# Nanobody design against a Methylobacterium DUF6894 protein

The target is a DUF6894 domain-containing protein from Methylobacterium, possibly a single domain of it. The site combines a helix bearing both charged and hydrophobic side chains with neighboring strands and loops.

Target sequence: MPRYFIDLHDGSQPIHDEVGFDLPDLPAARAKVTRIMSAIARDMLPDVERQDYVACVRDGVGKVVYRARLSLAAEMVE

Starting nanobody (VHH): QVQLVESGGGLVQAEGSLRLSCLVSGDPQLVIFMGWYRQAPGKQREFVARIALSGNTHYADSVRGRFTISKDNSKKTLYLQMGSLQPEDTAVYYCRLATEDDYWGQGTQVTVSS

The predicted pose of the binder on its target:
Amino acid sequence: MPRYFIDLHDGSQPIHDEVGFDLPDLPAARAKVTRIMSAIARDMLPDVERQDYVACVRDGVGKVVYRARLSLAAEMVE
Amino acid sequence: QVQLVESGGGLVQAEGSLRLSCLVSGDPQLVIFMGWYRQAPGKQREFVARIALSGNTHYADSVRGRFTISKDNSKKTLYLQMGSLQPEDTAVYYCRLATEDDYWGQGTQVTVSS
Repeated sequence: MPRYFIDLHDGSQPIHDEVGFDLPDLPAARAKVTRIMSAIARDMLPDVERQDYVACVRDGVGKVVYRARLSLAAEMVE
Repeated sequence: QVQLVESGGGLVQAEGSLRLSCLVSGDPQLVIFMGWYRQAPGKQREFVARIALSGNTHYADSVRGRFTISKDNSKKTLYLQMGSLQPEDTAVYYCRLATEDDYWGQGTQVTVSS
């Protein structure tokens, strides 16, 4: 089973994945990134913070093979 | 198997201090943040504080300047230092670990007497 590594960037310090995940293929890794991004989005309140998250999937030789970005910006309108 | 166990709650006088601890056991996958929430009787559970694995912190306005969230990665423990406690801080405090999955502790009671 191939191993994929999922790094997260939250706009300050990156969270580097040193352990990785055994996943059958890239579509499975893509689906996992979608679930991670969904979990992040669930907890983003409109008036709490403004943030970008970037997930990068690396394969077993260290090549970035997939990237996803989630962005939220919210404000009170006067 | 991921489990969260809170401790450090109790009865404290107004203006007092208390430190809550949350021990994380197991091997959680890709932690996004850890946080504290609270629920007073008859109220909805509300956000208190969170700390991202990167170290970024965020606080509810009601506790900013009085509470401090921190973590000790070597002990796999999340802390909430609560100062200048007031009766309105009385609640059950819950530890939360946000990953792809969502994990909660069973809570610890904090009661602030006037």

Numbering is sequential along each chain and follows no antibody scheme. Every structure and effect described here comes from computer prediction rather than experiment.

At the start, the binder's Leu30 (CDR1) lies against target Ile6, Leu8, Phe21 and Ile36. In CDR2, Ser54 and Asn56 hydrogen-bond to target Asp10 and Ser12. In CDR3, Arg96 forms a salt bridge with target Asp43, and Glu100 with target Lys32 and Arg35. Each round mutates the running best, initially this design.

## Round 1

Under Leu30→Tyr/Arg50→Leu/Glu100→Pro, the interface is predicted to become weaker. The variant has no reliable placement, so its contacts are unknown. Proline cannot form Glu100's salt bridges, and tyrosine brings a hydroxyl to Leu30's hydrophobic patch; either could contribute. Arg50 (CDR2) only grazes the target beforehand.

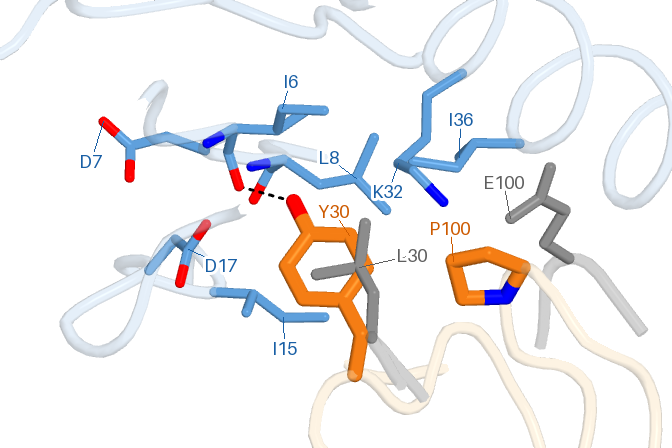
Leu30→Tyr and Glu100→Pro with target Leu8, Lys32 and Ile36; old side chains are gray, new ones orange and target residues blue. In every panel, a dashed line is a polar contact in that particular model; the text counts only contacts that most of the models share.

## Round 2

In the Ile32→Leu/His58→Asn variant, the modelled interaction is roughly preserved. In CDR1, leucine meets target Ile40 just as its isomer does, and in CDR2 asparagine gives up only a marginal contact with target Val48. Neither mutation is carried forward.

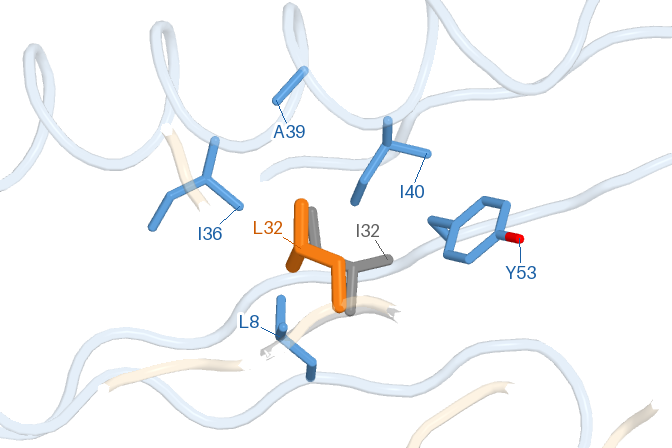
Ile32→Leu with target Ile36, Ala39 and Ile40.

## Round 3

Against the running best, His58→Leu/Glu100→Asp is predicted to make a poorer binder. No dependable pose emerges. Aspartate keeps the charge but is one carbon shorter, which may alter how CDR3 meets target Lys32 and Arg35, though His58→Leu could also matter.

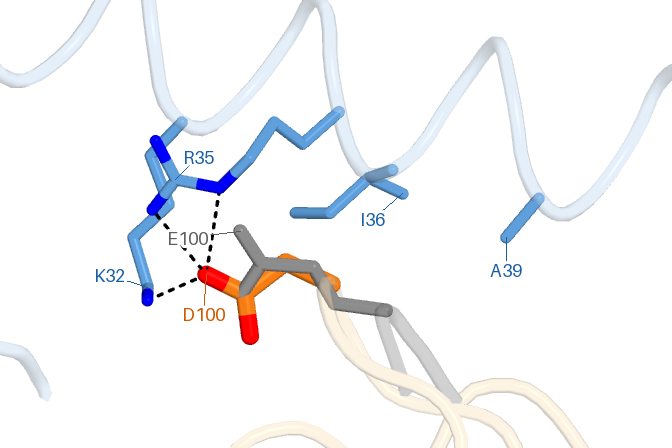
Glu100→Asp with target Lys32 and Arg35.

## Round 4

Under Leu30→Ile/Leu53→Ile/Ala98→Glu, the predicted interface weakens. With the pose uncertain, contacts cannot explain why. Branching nearer the backbone may disturb the fit of Leu30 in its patch or of Leu53 (CDR2) on target Ile15, and Glu98 (CDR3) puts an acid where alanine brushes target Asp43.

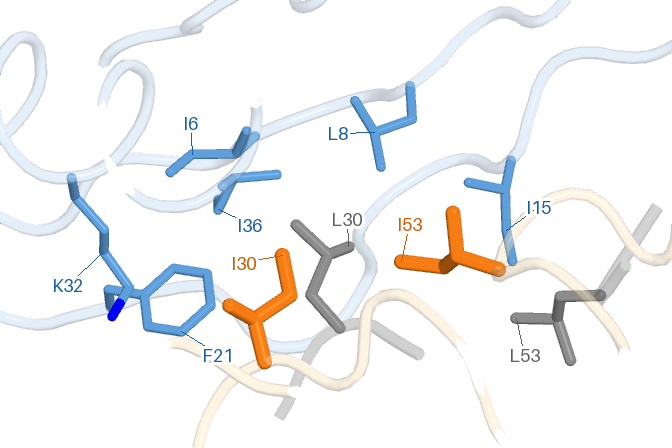
Leu30→Ile and Leu53→Ile with target Leu8, Ile15 and Phe21.

## Round 5

In the Leu30→Phe/Arg50→Leu/Glu100→Asp variant, the computed interaction is weakened, and the binder finds no settled position. The variant shares Arg50→Leu with round 1 and Glu100→Asp with round 3, so both are suspects, but neither is isolated.

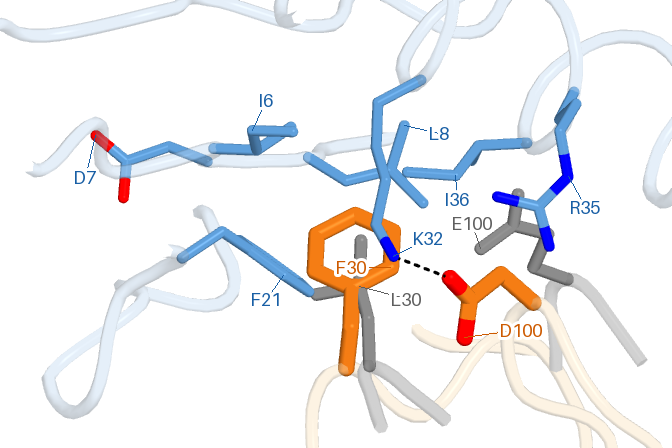
Leu30→Phe and Glu100→Asp with target Phe21, Lys32 and Arg35.

## Round 6

Against the running best, Gln29→Ile/Leu30→Met leaves predicted binding about the same. Ile29 (CDR1) rests on target Phe21, as glutamine does. Flexible, nonpolar Met30 keeps target Ile6, Phe21 and Ile36 while trading Leu8 for Asp17. The starting design remains the running best.

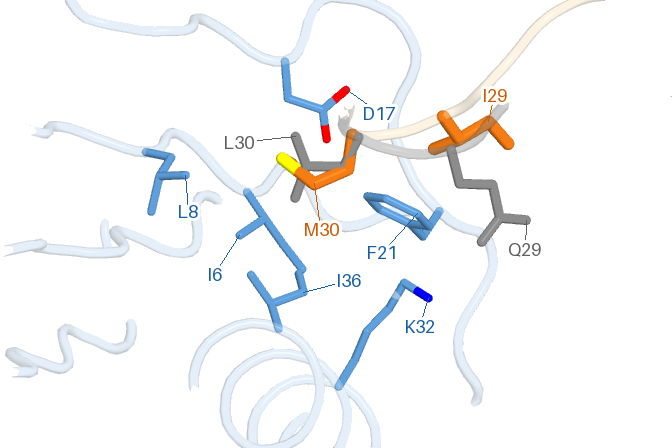
Gln29→Ile and Leu30→Met with target Ile6, Phe21 and Ile36.

## Round 7

Under Ile32→Leu/Leu53→Phe/His58→Glu, the interface is predicted to become stronger. Where Leu53 reaches only target Ile15, the phenylalanine ring also covers target Leu8, His9, Asp10 and Tyr53. Leu32 adds target Ala39 to Ile40, and Glu58 settles against target Leu45.

The ring's broad packing is the likeliest contributor, since Ile32→Leu brings no gain in round 2, although this round cannot separate the three. All are carried forward.

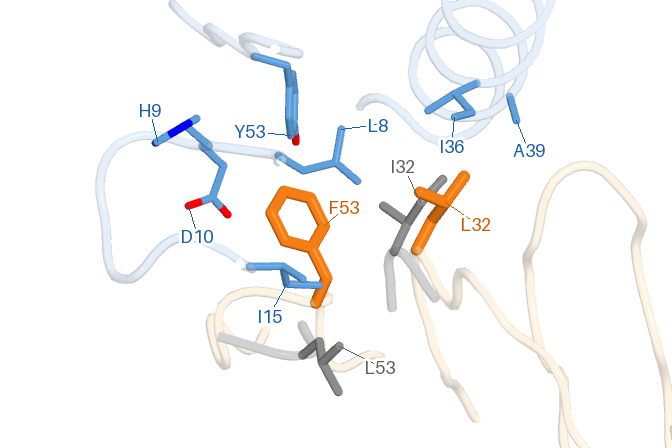
Leu53→Phe and Ile32→Leu with target Leu8, Ile15, Ala39 and Tyr53.

## Round 8

In the Leu32→Phe/Ala98→Pro variant, the modelled interaction is greatly weakened. Phe32 leaves target Ala39 and Ile40 for the surface that the binder's Phe53 covers, and Phe53 loses target Leu8 and His9. The two rings appear to compete for one site. Pro98 presses on target Asp43, a contact that the binder's Phe33 (CDR1) loses.

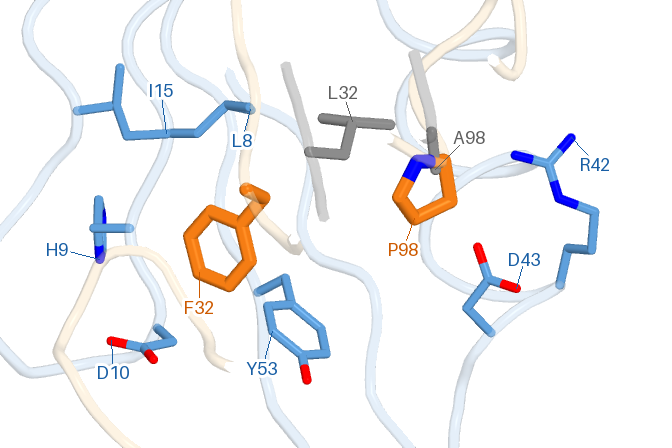
Leu32→Phe and Ala98→Pro with target Leu8, His9, Asp43 and Tyr53.

## Round 9

Against the running best, Leu30→Arg/Phe33→Met/Phe53→Lys is predicted to make a much poorer binder. It has no trustworthy pose. Two charges replace hydrophobic side chains that contact target Leu8, and burying them would probably be costly. Methionine also removes the ring lying on target Ile40 and Asp43.

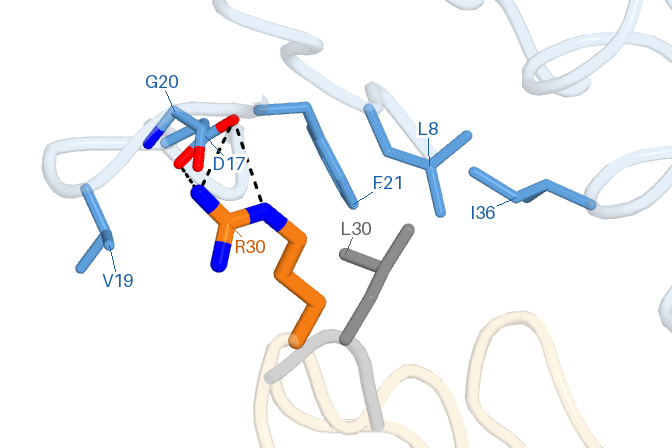
Leu30→Arg with target Leu8, Phe21 and Ile36.

## Round 10

Under Glu58→Ile/Asp102→Thr, the predicted interface strengthens. Ile58 keeps the contact with target Leu45, and a hydrocarbon should suit that partner better than a carboxylate. In CDR3, Asp102 has no steady contact, whereas Thr102 grazes target Arg42, and the binder's Glu100 gains a backbone hydrogen bond to that arginine. Either mutation could account for the gain, and both enter the running best.

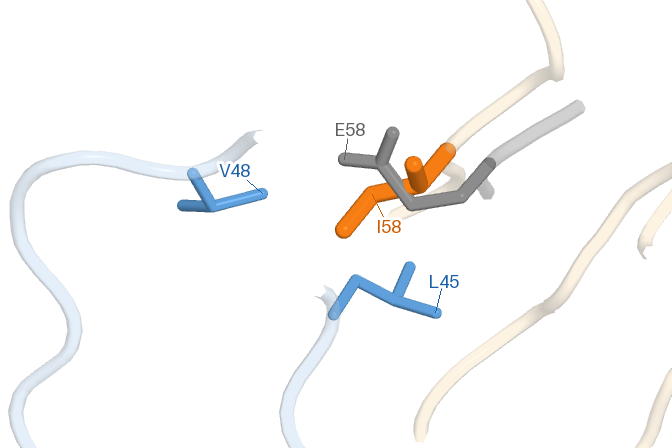
Glu58→Ile with target Leu45 and Val48.

## Round 11

In the Arg50→His/Glu100→Tyr/Asp101→Glu variant, the computed interaction is far weaker, with no credible placement. In the running best, Arg50 hydrogen-bonds to the backbone of target Asp43 and lies against target Leu45, which the shorter histidine may not reach. Tyrosine cannot replace Glu100's salt bridges. Asp101 (CDR3) has only a glancing contact with target Arg42 to lose.

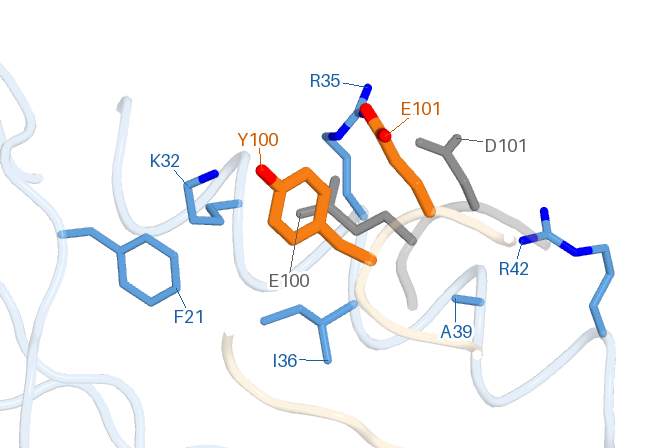
Glu100→Tyr and Asp101→Glu with target Lys32, Arg35 and Arg42.

## Round 12

Against the running best, Leu30→Gly/Phe33→Tyr/Thr99→Ser is expected to bind much more poorly. The pose is unresolved. Glycine presumably leaves target Leu8, Phe21 and Ile36 uncovered, and Tyr33 adds a hydroxyl to a ring set among target Ile40, Asp43 and Tyr53. Thr99 (CDR3) has a backbone hydrogen bond with target Arg42, which serine could in principle keep.

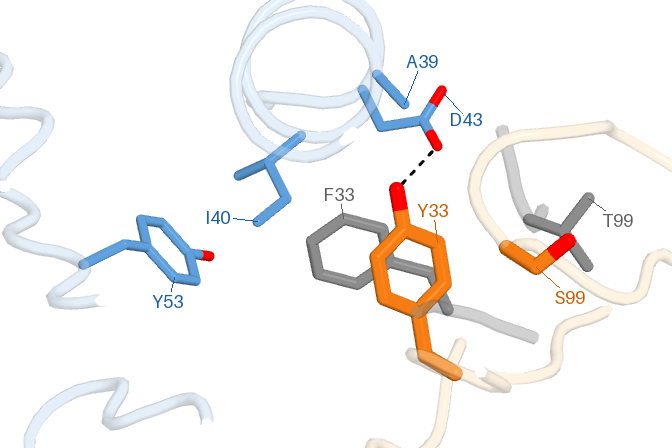
Phe33→Tyr and Thr99→Ser with target Ile40, Asp43 and Tyr53.

## Round 13

Under Thr57→Leu/Glu100→Asp, the interface is predicted to become weaker. Position 57 (CDR2) has no steady target contact with either residue. Asp100 retains both salt bridges, but the backbone hydrogen bonds from binder positions 99 and 100 to target Arg42 disappear. The shorter acid may pull CDR3 out of position to reach its partners, suggesting that length matters as well as charge.

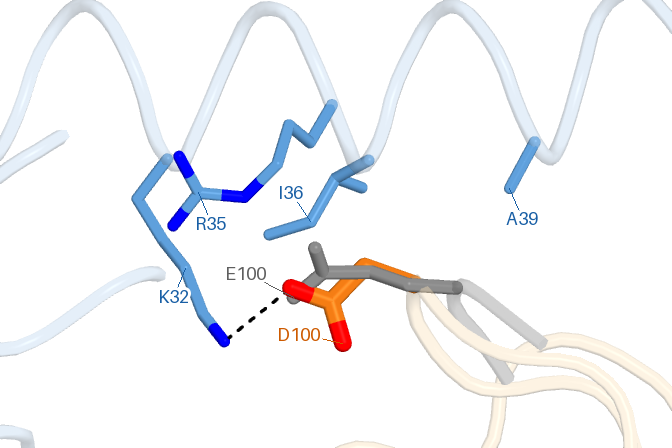
Glu100→Asp with target Lys32, Arg35 and Ile36.

## Round 14

In the Phe53→Met/Thr99→Ile variant, the modelled interaction is sharply weakened. Met53 reaches only target Ile15, much like the original leucine, and the nearby binder Asn56 loses its hydrogen bond to target Asp10. Ile99 keeps the backbone bond to target Arg42, which points to the missing ring as the probable cause.

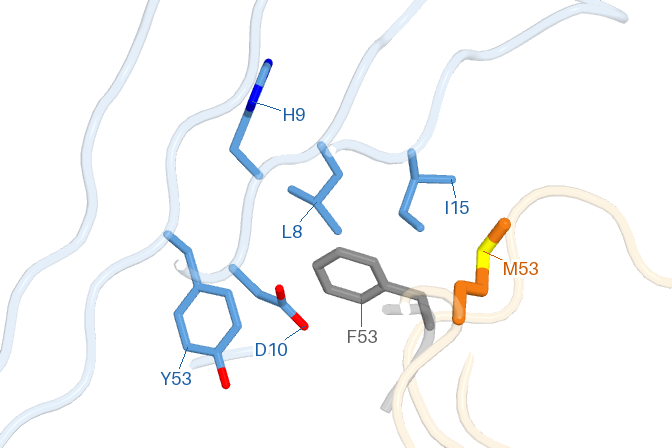
Phe53→Met with target Leu8, His9, Asp10, Ile15 and Tyr53.

## Round 15

Against the running best, Leu32→Ile/Ala52→Phe/Thr99→Ser is predicted to make a far poorer binder. There is no reliable pose to explain this. Isoleucine at 32 is tolerated in the starting design, so a plausible suspect is the bulky Phe52 (CDR2), placed where alanine already skims target Asp10.

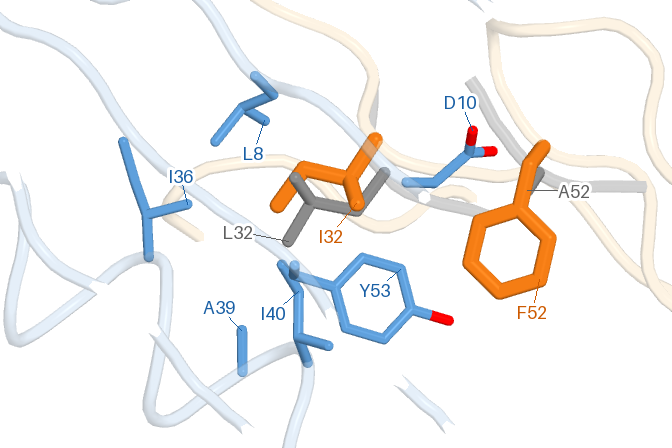
Leu32→Ile and Ala52→Phe with target Asp10, Ala39 and Ile40.

## Round 16

Under Arg50→Gln/Ser54→Asp/Arg96→Gln, the predicted interface becomes much weaker. Gln50 preserves arginine's contacts. Asp54, however, replaces a hydrogen bond to target Asp10 with a close pairing of negative charges, and the binder's Asn56 loses its bonds to target Asp10 and Ser12. Repulsion may be unseating CDR2. Gln96 also gives up the salt bridge to target Asp43.

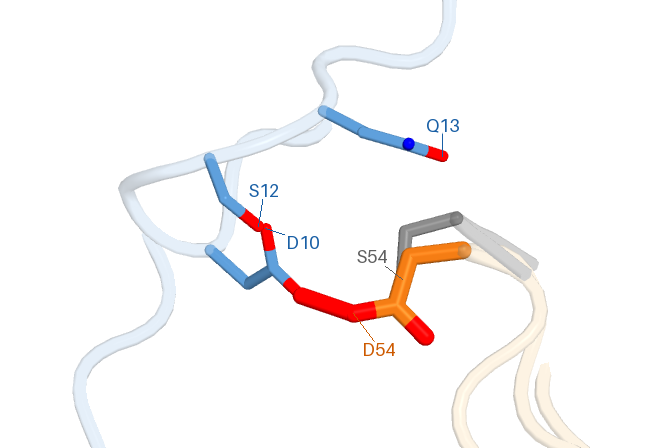
Ser54→Asp with target Asp10, Ser12 and Gln13.

## Round 17

In the Leu30→Phe/Arg96→His/Thr99→Met variant, the computed interaction is largely preserved. Phe30 keeps leucine's partners and adds target Ile6 and Asp17, while Met99 retains the backbone bond. His96 loses the salt bridge to target Asp43 but also avoids the like charge of target Arg42, so gains and losses may cancel. This suggests that the bridge alone does not explain round 16. The mutations are not adopted.

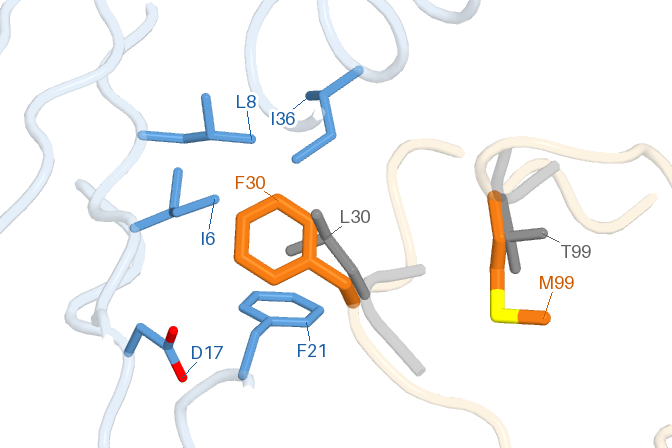
Leu30→Phe and Thr99→Met with target Ile6, Leu8, Asp17, Phe21 and Ile36.

## The resulting design

The best design overall comes from round 10 and differs from the start by Ile32→Leu/Leu53→Phe/His58→Ile/Asp102→Thr. It is predicted to bind far better than the start, with moderate confidence in the modelled interface.

Final sequence: QVQLVESGGGLVQAEGSLRLSCLVSGDPQLVLFMGWYRQAPGKQREFVARIAFSGNTIYADSVRGRFTISKDNSKKTLYLQMGSLQPEDTAVYYCRLATEDTYWGQGTQVTVSS

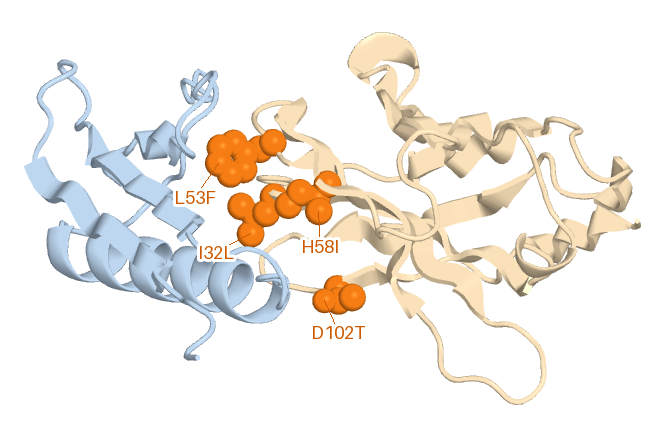
The final complex, with the target in pale blue, the binder in pale orange and side chains that differ from the start as orange spheres.

## What this target wants from a binder

The predictions favor broad hydrophobic packing bordered by polar contacts, though every round combines mutations and individual roles are inferred. Binder position 53 does best with phenylalanine, spanning target Leu8, His9, Asp10, Ile15 and Tyr53. Position 32 suits an aliphatic residue such as leucine on target Ala39 and Ile40, with Phe33 beside it. Position 30 accepts leucine, methionine or, in one combination, phenylalanine against target Phe21 and Ile36. Isoleucine at 58 joins the binder's Arg50 and framework Phe47 around target Leu45.

The favored polar contacts are binder Ser54 and Asn56 with target Asp10 and Ser12, and binder Glu100 with target Lys32 and Arg35. Every variant that replaces Glu100 fares worse, even with aspartate. Backbone bonds from CDR3 to target Arg42 also appear worth preserving, while the side chains at binder positions 96 and 99 seem more negotiable.

The predictions argue against an acid at binder position 54, charges at 30 or 53, glycine at 30, and added rings at 32 or 52 that could crowd the surface Phe53 already covers.